Client: The target is a SAM domain-containing protein from Naegleria.

Target sequence: MFQIEAKPVYKWNYKTLAKWLKYKGYDKKDINILKKDHFNGYIMLTIEVQDLISLGLEPEKAKLILSSLVDLSLKQDGHIEKSFDCEIILPSTPVKSTSSFSFD

Starting minibinder: QLEPEVARELLRLLEKIIELSDRYRERRRRKEKGDDDDDDDDDDDDDDDDDAIYDAFGQAWKLAQEYRKKGSSNYPVLRRFLFDFYMEYILAQ

The predicted pose of the binder on its target:
């Protein structure tokens, strides 16, 4: 369980990604969508939310999965500096769970 | 615009990924014979053979994060390129 998170996200093969998603409690349907195409951790770090939606994931789940993986990857690299998360700060980071606020 | 040293390292990483991709696709083709995927912990198959290509992808992603850290407008373009490169060059070939 925590062994998975000790490994950099970009090194996760598709089986490891699927195990992490299962551990985090994501739906098996969503996990199988990603597993079927052999999506690995690197793909998830570079993919856009819209691409996941096109594969059949619900928008809110796609956003949550991607944000969780990026946050984990940044934490693992020791690049979890306050300033490293600041890229989100310029548009005033949206409050969690409230996507109705857009400051653009 | 990318710094020259970063651009050189990125290109080197992309070339390494391309070299590894031929063997990676060959291994995928062999694995298709036993492509019955159930959720057990079948961990020792052939998937660990891909660590080198994953390492190269990870280094490319880390380079992209330097542009994110700077707030560079090149980061979104580079990130999308890395995704498209993997999906269109590595997997589609």
């Amino acid at each position: 369980m925590f062994q998975i998170e000790a490994k950099p996200v970009y090194k996760w093969n598709y089986k490891t990604l699927a195990k992490w998603l299962k551990y985090k409690g994501y739906d098996k349907k969503d996990i199988n969508i990603l597993k079927k195409d052999h999506f690995n951790g690197y793909i998830m770090l570079t993919i856009e939310v819209q691409d996941l939606i096109s594969l059949g994931l619900e928008p809110e789940k796609a956003k949550l999965i991607l944000s969780s993986l990026v946050d984990l990857s940044l934490k693992q690299d020791g690049h979890i500096e306050k300033s490293f998360d600041c890229e989100i700060i310029l548009p005033s980071t949206p409050v969690k769970s409230t996507s109705s606020f857009s400051f653009d | 615009q990318l710094e020259p040293e970063v651009a050189r390292e990125l290109l080197r990483l992309l070339e390494k990924i391309i070299e590894l991709s031929d063997r990676y696709r060959e291994r995928r083709r062999r694995k298709e014979k036993g492509d019955d995927d159930d959720d057990d912990d079948d961990d020792d198959d052939d998937d660990d053979d891909d660590d080198a290509i994953y390492d190269a992808f990870g280094q490319a992603w880390k380079l992209a994060q330097e542009y994110r850290k700077k707030g560079s407008s090149n980061y979104p373009v580079l990130r999308r390129f890395l995704f498209d490169f993997y999906m269109e060059y590595i997997l589609a070939q």

Consultant: All structures here are predicted, and every verdict on binding is computed from them rather than measured.

Client: How would you categorise the first step, R79->A/L82->N/F83->L?

Consultant: Affinity-reducing, by prediction. In the binder's third helix, R79 hydrogen-bonds to the backbone of target L45 and I47, F83 rests against target I43, T46, I47 and D51, and L82 grazes target Y42 and T46. Alanine cannot make those side-chain bonds, and leucine offers less surface than phenylalanine. The variant has no reliable placement, and the blame cannot be divided.

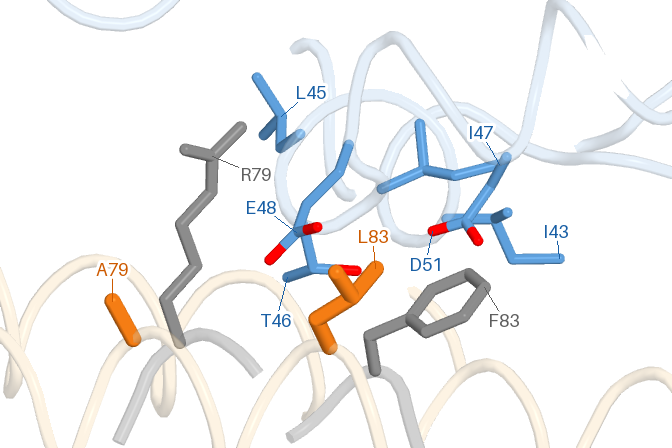
F83->L and R79->A overlaid on the earlier pose near target I43, L45, T46, I47, E48 and D51, with old side chains gray, new ones orange and target residues blue. Each close-up shows one of several predicted models, with close polar atoms joined by dashes; only those that persist from model to model count as bonds in the text.

Client: Is I17->M an upgrade over the working design?

Consultant: Yes, it's a predicted upgrade, and it is kept. In the first helix, I17 has no consistent contact, while the longer methionine just reaches target Y42. The binder repositions: its Y24 hydrogen-bonds to target N40, and its W61 meets target V70 and turns a packing contact with target S73 into a hydrogen bond. The gain may owe more to this reseating than to methionine's own contact.

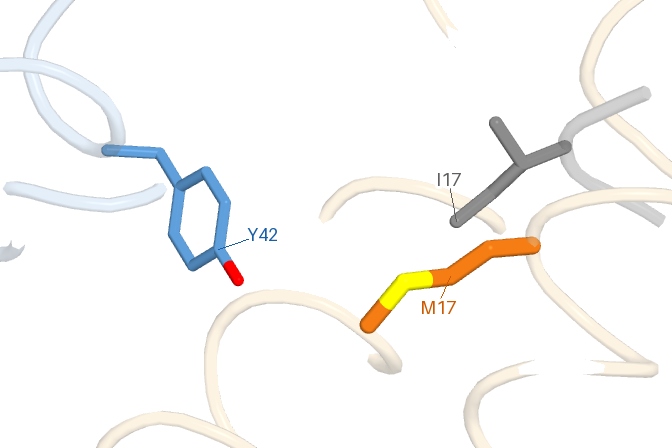
I17->M beside target Y42.

Client: Rate D42->M/R80->Y/Y86->H.

Consultant: Very harmful, most likely, with no dependable complex predicted. Binder D42 is a loop residue with no regular partner, but in the third helix R80 forms salt bridges with target E48 and D51, and Y86 hydrogen-bonds to target N40 while lying against Y42 and I43. Tyrosine removes the positive charge and histidine shrinks the ring; either could matter.

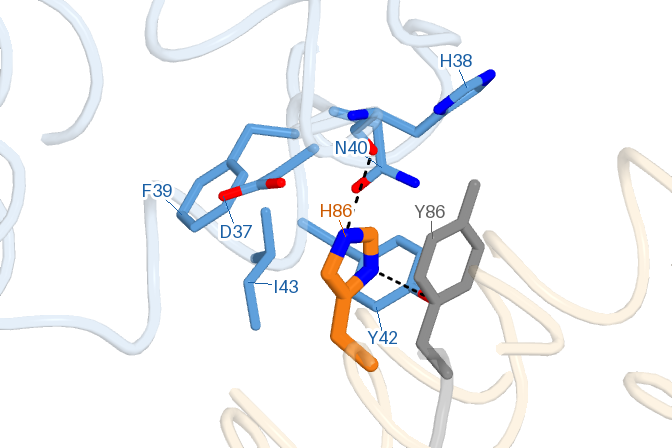
Y86->H near target D37, H38, F39, N40, Y42 and I43.

Client: Which category fits D47->A?

Consultant: Affinity-neutral in the prediction, so it is not kept. Neither side chain at this binder loop position holds a lasting contact with the target.

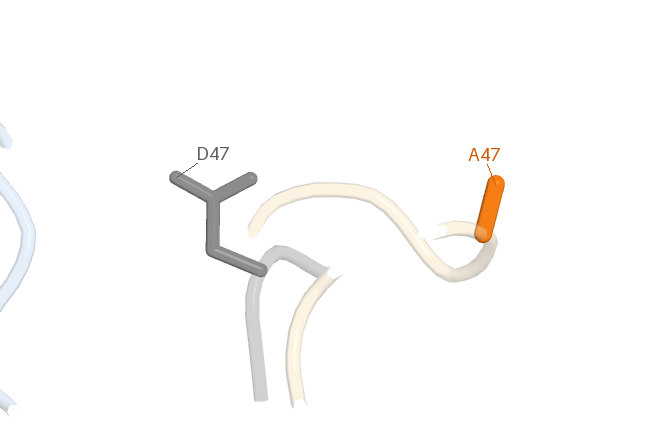
D47->A, with the old binder overlaid on the new pose and no target residue near enough to show.

Client: Is F83->L alone an upgrade?

Consultant: No, it's a predicted downgrade. Leucine still meets target I43 and T46 but loses I47. The binder shifts, adding contacts through its Y54 and F57 while losing those from its Y24 to target N40 and its E32 to target H38. The broad aromatic ring seems to fill this largely hydrophobic patch better.

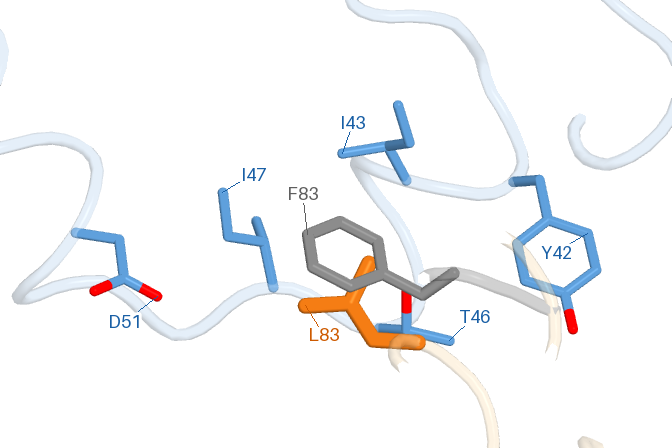
F83->L among target Y42, I43, T46, I47 and D51.

Client: How do you rate R28->K/D51->F/Y54->E?

Consultant: Severely harmful, according to the model, which finds no convincing pose. Binder R28, in the first helix, only skims target D37 and H38, and binder loop residue D51 has no stable partner. Y54, in the second helix, lies against target K11. Swapping that ring for a carboxylate is a plausible cause, but this step doesn't isolate it.

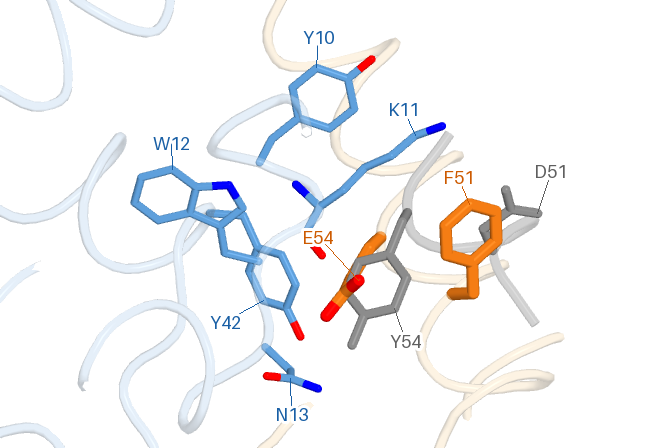
Y54->E and D51->F near target Y10, K11, W12, N13 and Y42.

Client: Categorise D39->V.

Consultant: Computed as affinity-neutral. In the working design this loop aspartate has no persistent contact, and valine merely brushes target K15. Little is lost or gained, and the aspartate stays.

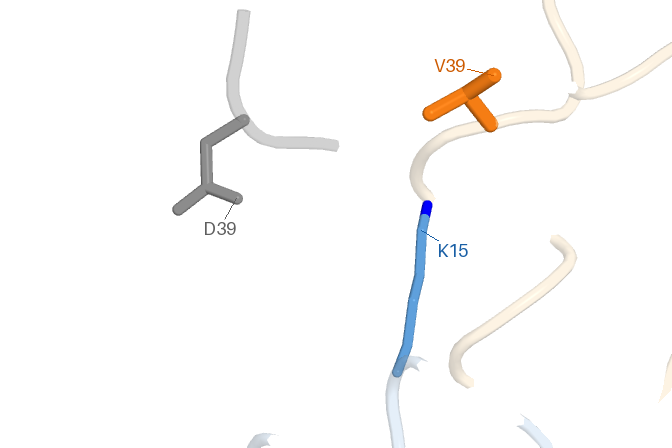
D39->V near target K15, with the old binder overlaid on the new pose.

Client: Does R28->L improve on the working design?

Consultant: Yes, it's an expected upgrade and carries forward. Where arginine skims target D37 and H38, leucine settles against target Y14. Binder K31 also comes to lie against target Y14 and K15, with a backbone hydrogen bond to K15, although binder W61 loses target V70 and binder Q65 loses target L74. A compact hydrophobic side chain probably suits the tyrosine ring and helps seat this part of the first helix.

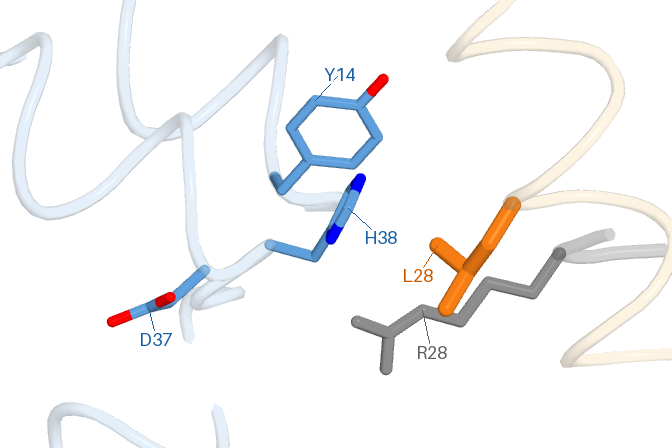
R28->L with target Y14, D37 and H38.

Client: Your rating for E19->A/D35->E/D49->A?

Consultant: Strongly harmful, most likely. Binder position 19, in the first helix, is unengaged either way. In the loop, D35 lightly touches target Y14, K15 and K35, whereas glutamate reaches only K15, and alanine at 49 removes a salt bridge to target K7. The pose moves and binder K31 loses its hold on target Y14 and K15, despite a new backbone bond from binder L82 to target Y42. Some loop acids may therefore matter, though none is singled out.

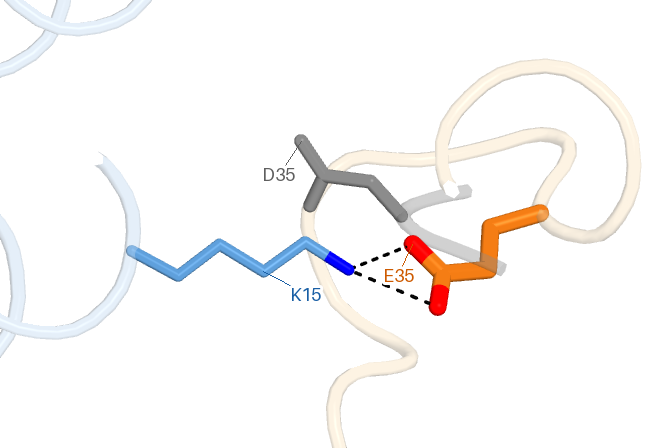
D35->E near target K15, with the old binder overlaid on the new pose.

Client: Where does K69->R fall?

Consultant: It is predicted to be affinity-neutral and is set aside. In the second helix, lysine has no regular partner, while arginine forms a salt bridge with target D77. Binder K31, however, loses its backbone bond to target K15. A new charge pair need not bring a net gain.

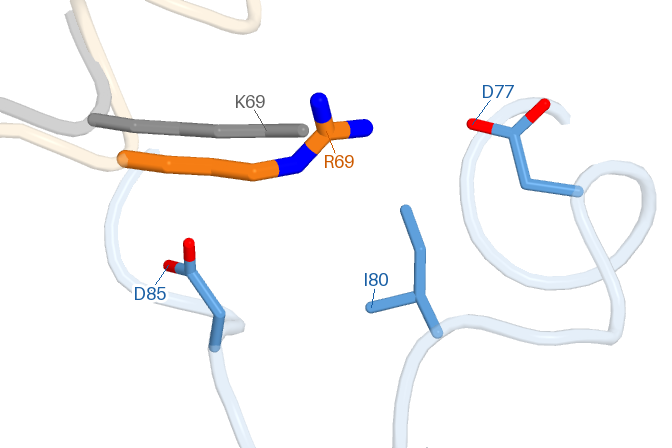
K69->R with target D77, I80 and D85.

Client: Is Y54->H an upgrade?

Consultant: No, it's a large predicted downgrade. The binder's tyrosine lies along target K11 and N13; histidine leaves them and hydrogen-bonds to target N40. The binder shifts, its Y24 loses the bond to N40, and its L28 and K31 come off target Y14. The larger ring appears to hold an arrangement on which the first helix also depends.

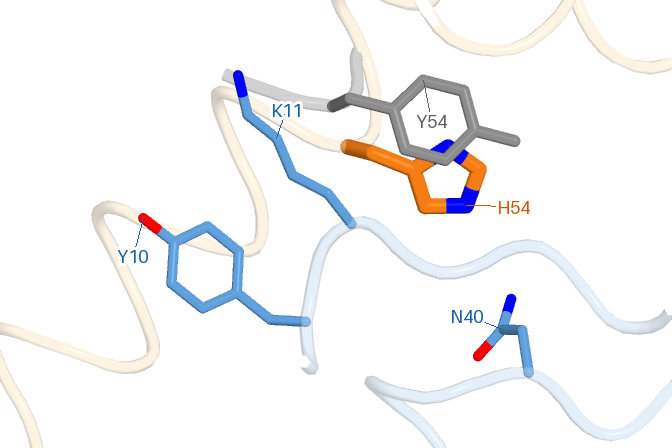
Y54->H near target Y10, K11 and N40, with the old binder overlaid on the new pose.

Client: Rate D41->E.

Consultant: Neutral, most likely, so the working design stands. Both acids at this loop position make only glancing contact with target K19. The charge is unchanged, and the extra length finds nothing new.

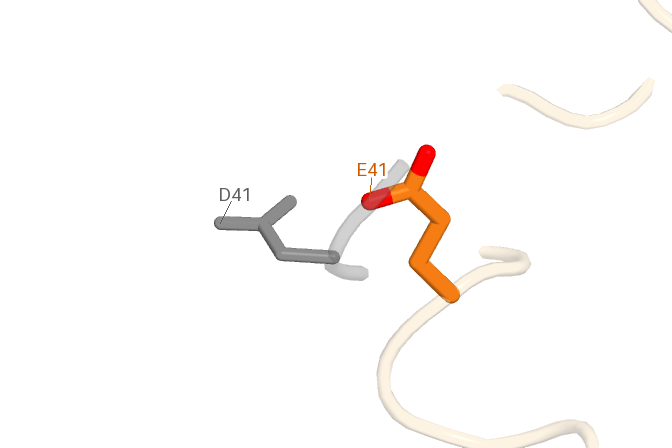
D41->E, with the old binder overlaid on the new pose and no target residue within drawing range.

Client: How would you classify W61->Y/Y86->F?

Consultant: Affinity-enhancing in the model, and both are kept. In the second helix, W61 sits against target Y42, L45 and T46 and hydrogen-bonds to S73. Tyrosine retains L45 and the S73 bond, trading the others for target Y10. Binder position 86 contacts target Y42 and I43 with either ring, and its bond to N40 is already absent, so the hydroxyl looks dispensable. Binder R79 exchanges its bonds to the target backbone for a salt bridge with E48. Neither substitution can be credited alone.

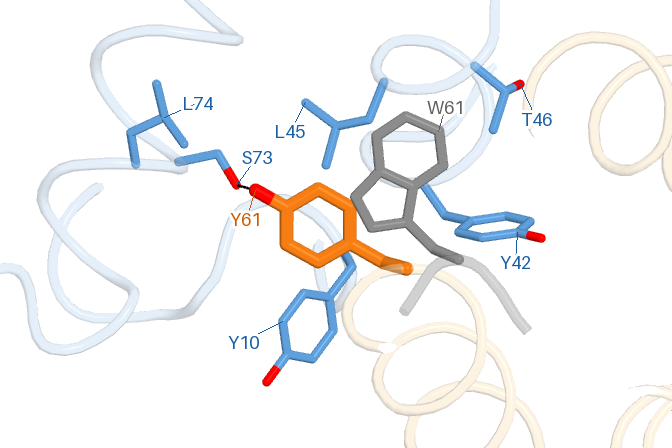
W61->Y among target Y10, Y42, L45, T46, S73 and L74.

Client: Is K62->H/K70->E/L82->N an upgrade?

Consultant: No, it's a steep predicted downgrade, with no trustworthy pose. In the binder's second helix, K62 rests on target Y10 and K70 has no fixed partner; L82 grazes target Y42 and T46. A polar asparagine could disturb packing around the third helix, or the charge reversal could hurt, but the contacts don't settle it.

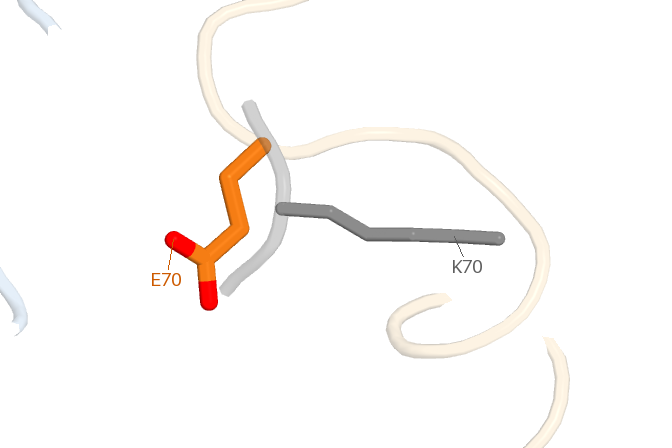
K70->E overlaid on the earlier pose, with no target residue close enough to appear.

Client: What rating does K31->T/D43->E/R79->S get?

Consultant: Harmful, most likely. Threonine keeps binder K31's packing against target Y14 and K15 but loses the backbone bond. Glutamate in the loop loses binder D43's salt bridge to target K19. Serine at 79 hydrogen-bonds to the backbone of target T46 but gives up the salt bridge to E48. The pose shifts, and the lost charge pairs may share responsibility.

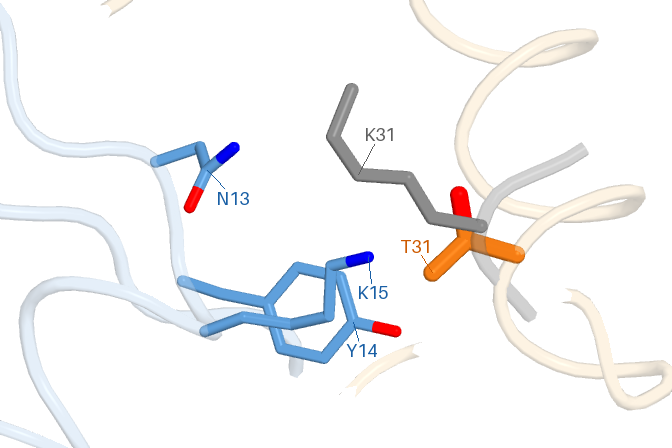
K31->T beside target N13, Y14 and K15.

Client: Categorise F83->L/L91->V.

Consultant: Sharply affinity-reducing by prediction, leaving the binder without a credible placement. Binder F83 covers target I43, T46, I47 and D51, while L91, further along the third helix, just touches target D37 and H38. Both side chains shrink. F83->L alone is unfavorable in an earlier design, so it probably contributes, and valine may add to the loss.

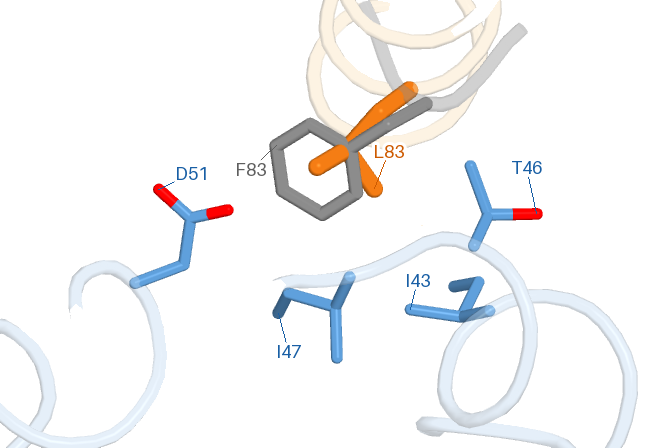
F83->L with target I43, T46, I47 and D51.

Client: Is D37->P/K62->H/K69->R an upgrade?

Consultant: Yes, a predicted upgrade, and all three carry forward. Binder H62 keeps the lysine's contact with target Y10 and adds a hydrogen bond to D77, which binder R69 only brushes. Binder loop position 37 stays out of contact, though proline may restrict the loop. Binder D40 gains contact with target K22, while binder K31 loses packing against target K15. Histidine is a tempting explanation but isn't isolated; its success here does suggest that the other substitutions drive the earlier K62->H/K70->E/L82->N result.

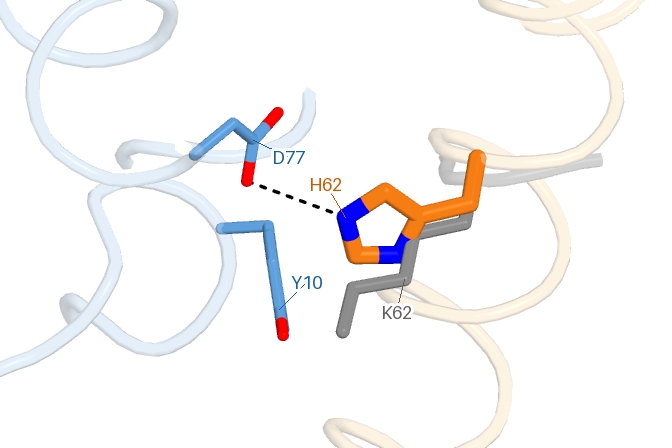
K62->H with target Y10 and D77.

Client: Rate A64->I/L82->N/F83->L.

Consultant: Very harmful, most likely; no well-defined complex emerges. Binder A64, in the second helix, has no sustained target contact, and isoleucine might crowd the binder's own fold. The other substitutions weaken the hydrophobic face presented to target Y42, I43, T46 and I47. Every variant containing L82->N lacks a reliable pose, but it never appears alone.

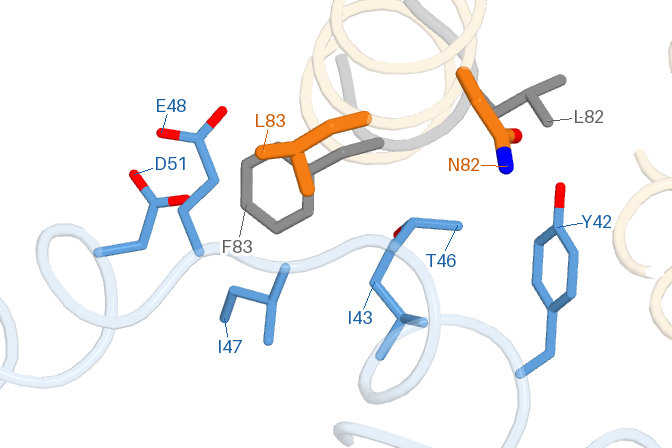
F83->L and L82->N overlaid on the earlier pose near target Y42, I43, T46, I47, E48 and D51.

Client: Which design comes out best overall?

Consultant: The one carrying I17->M/R28->L/D37->P/W61->Y/K62->H/K69->R/Y86->F. It is predicted to bind far better than the starting design, with a confidently modelled interface.

Final sequence: QLEPEVARELLRLLEKMIELSDRYRERLRRKEKGDDPDDDDDDDDDDDDDDAIYDAFGQAYHLAQEYRRKGSSNYPVLRRFLFDFFMEYILAQ

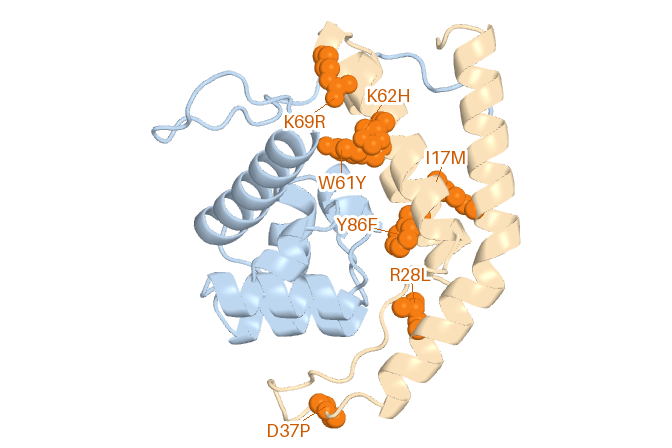
The whole final complex, with the target pale blue, the binder pale orange and side chains that differ from the start as orange spheres.

Client: What does this target want from a binder?

Consultant: The predictions favor aromatic rings at the centre: binder F83 over target I43, T46 and I47, F86 and F57 against Y42, and Y54 along K11 and N13, with binder M87 covering target F39. Single substitutions give the clearest support to F83, Y54, methionine at 17 and leucine at 28, facing target Y14.

Around these they favor side chains that both pack and hydrogen-bond: binder Y61 and H62 rest on target Y10 and bond to S73 and D77, respectively. Binder Y24 bonds to target N40, and binder K31 to K15. Charges are complementary, with binder R80 facing target E48 and D51, and binder D35, D40, D49 and D55 facing target lysines. The evidence for arginines at 79 and 80 comes only from combined substitutions.

The predictions argue against leucine at 83 and histidine at 54 and, less certainly, against asparagine at 82 or disturbing loop acids that form salt bridges. The changes at loosely engaged loop positions 39, 41 and 47 make little computed difference.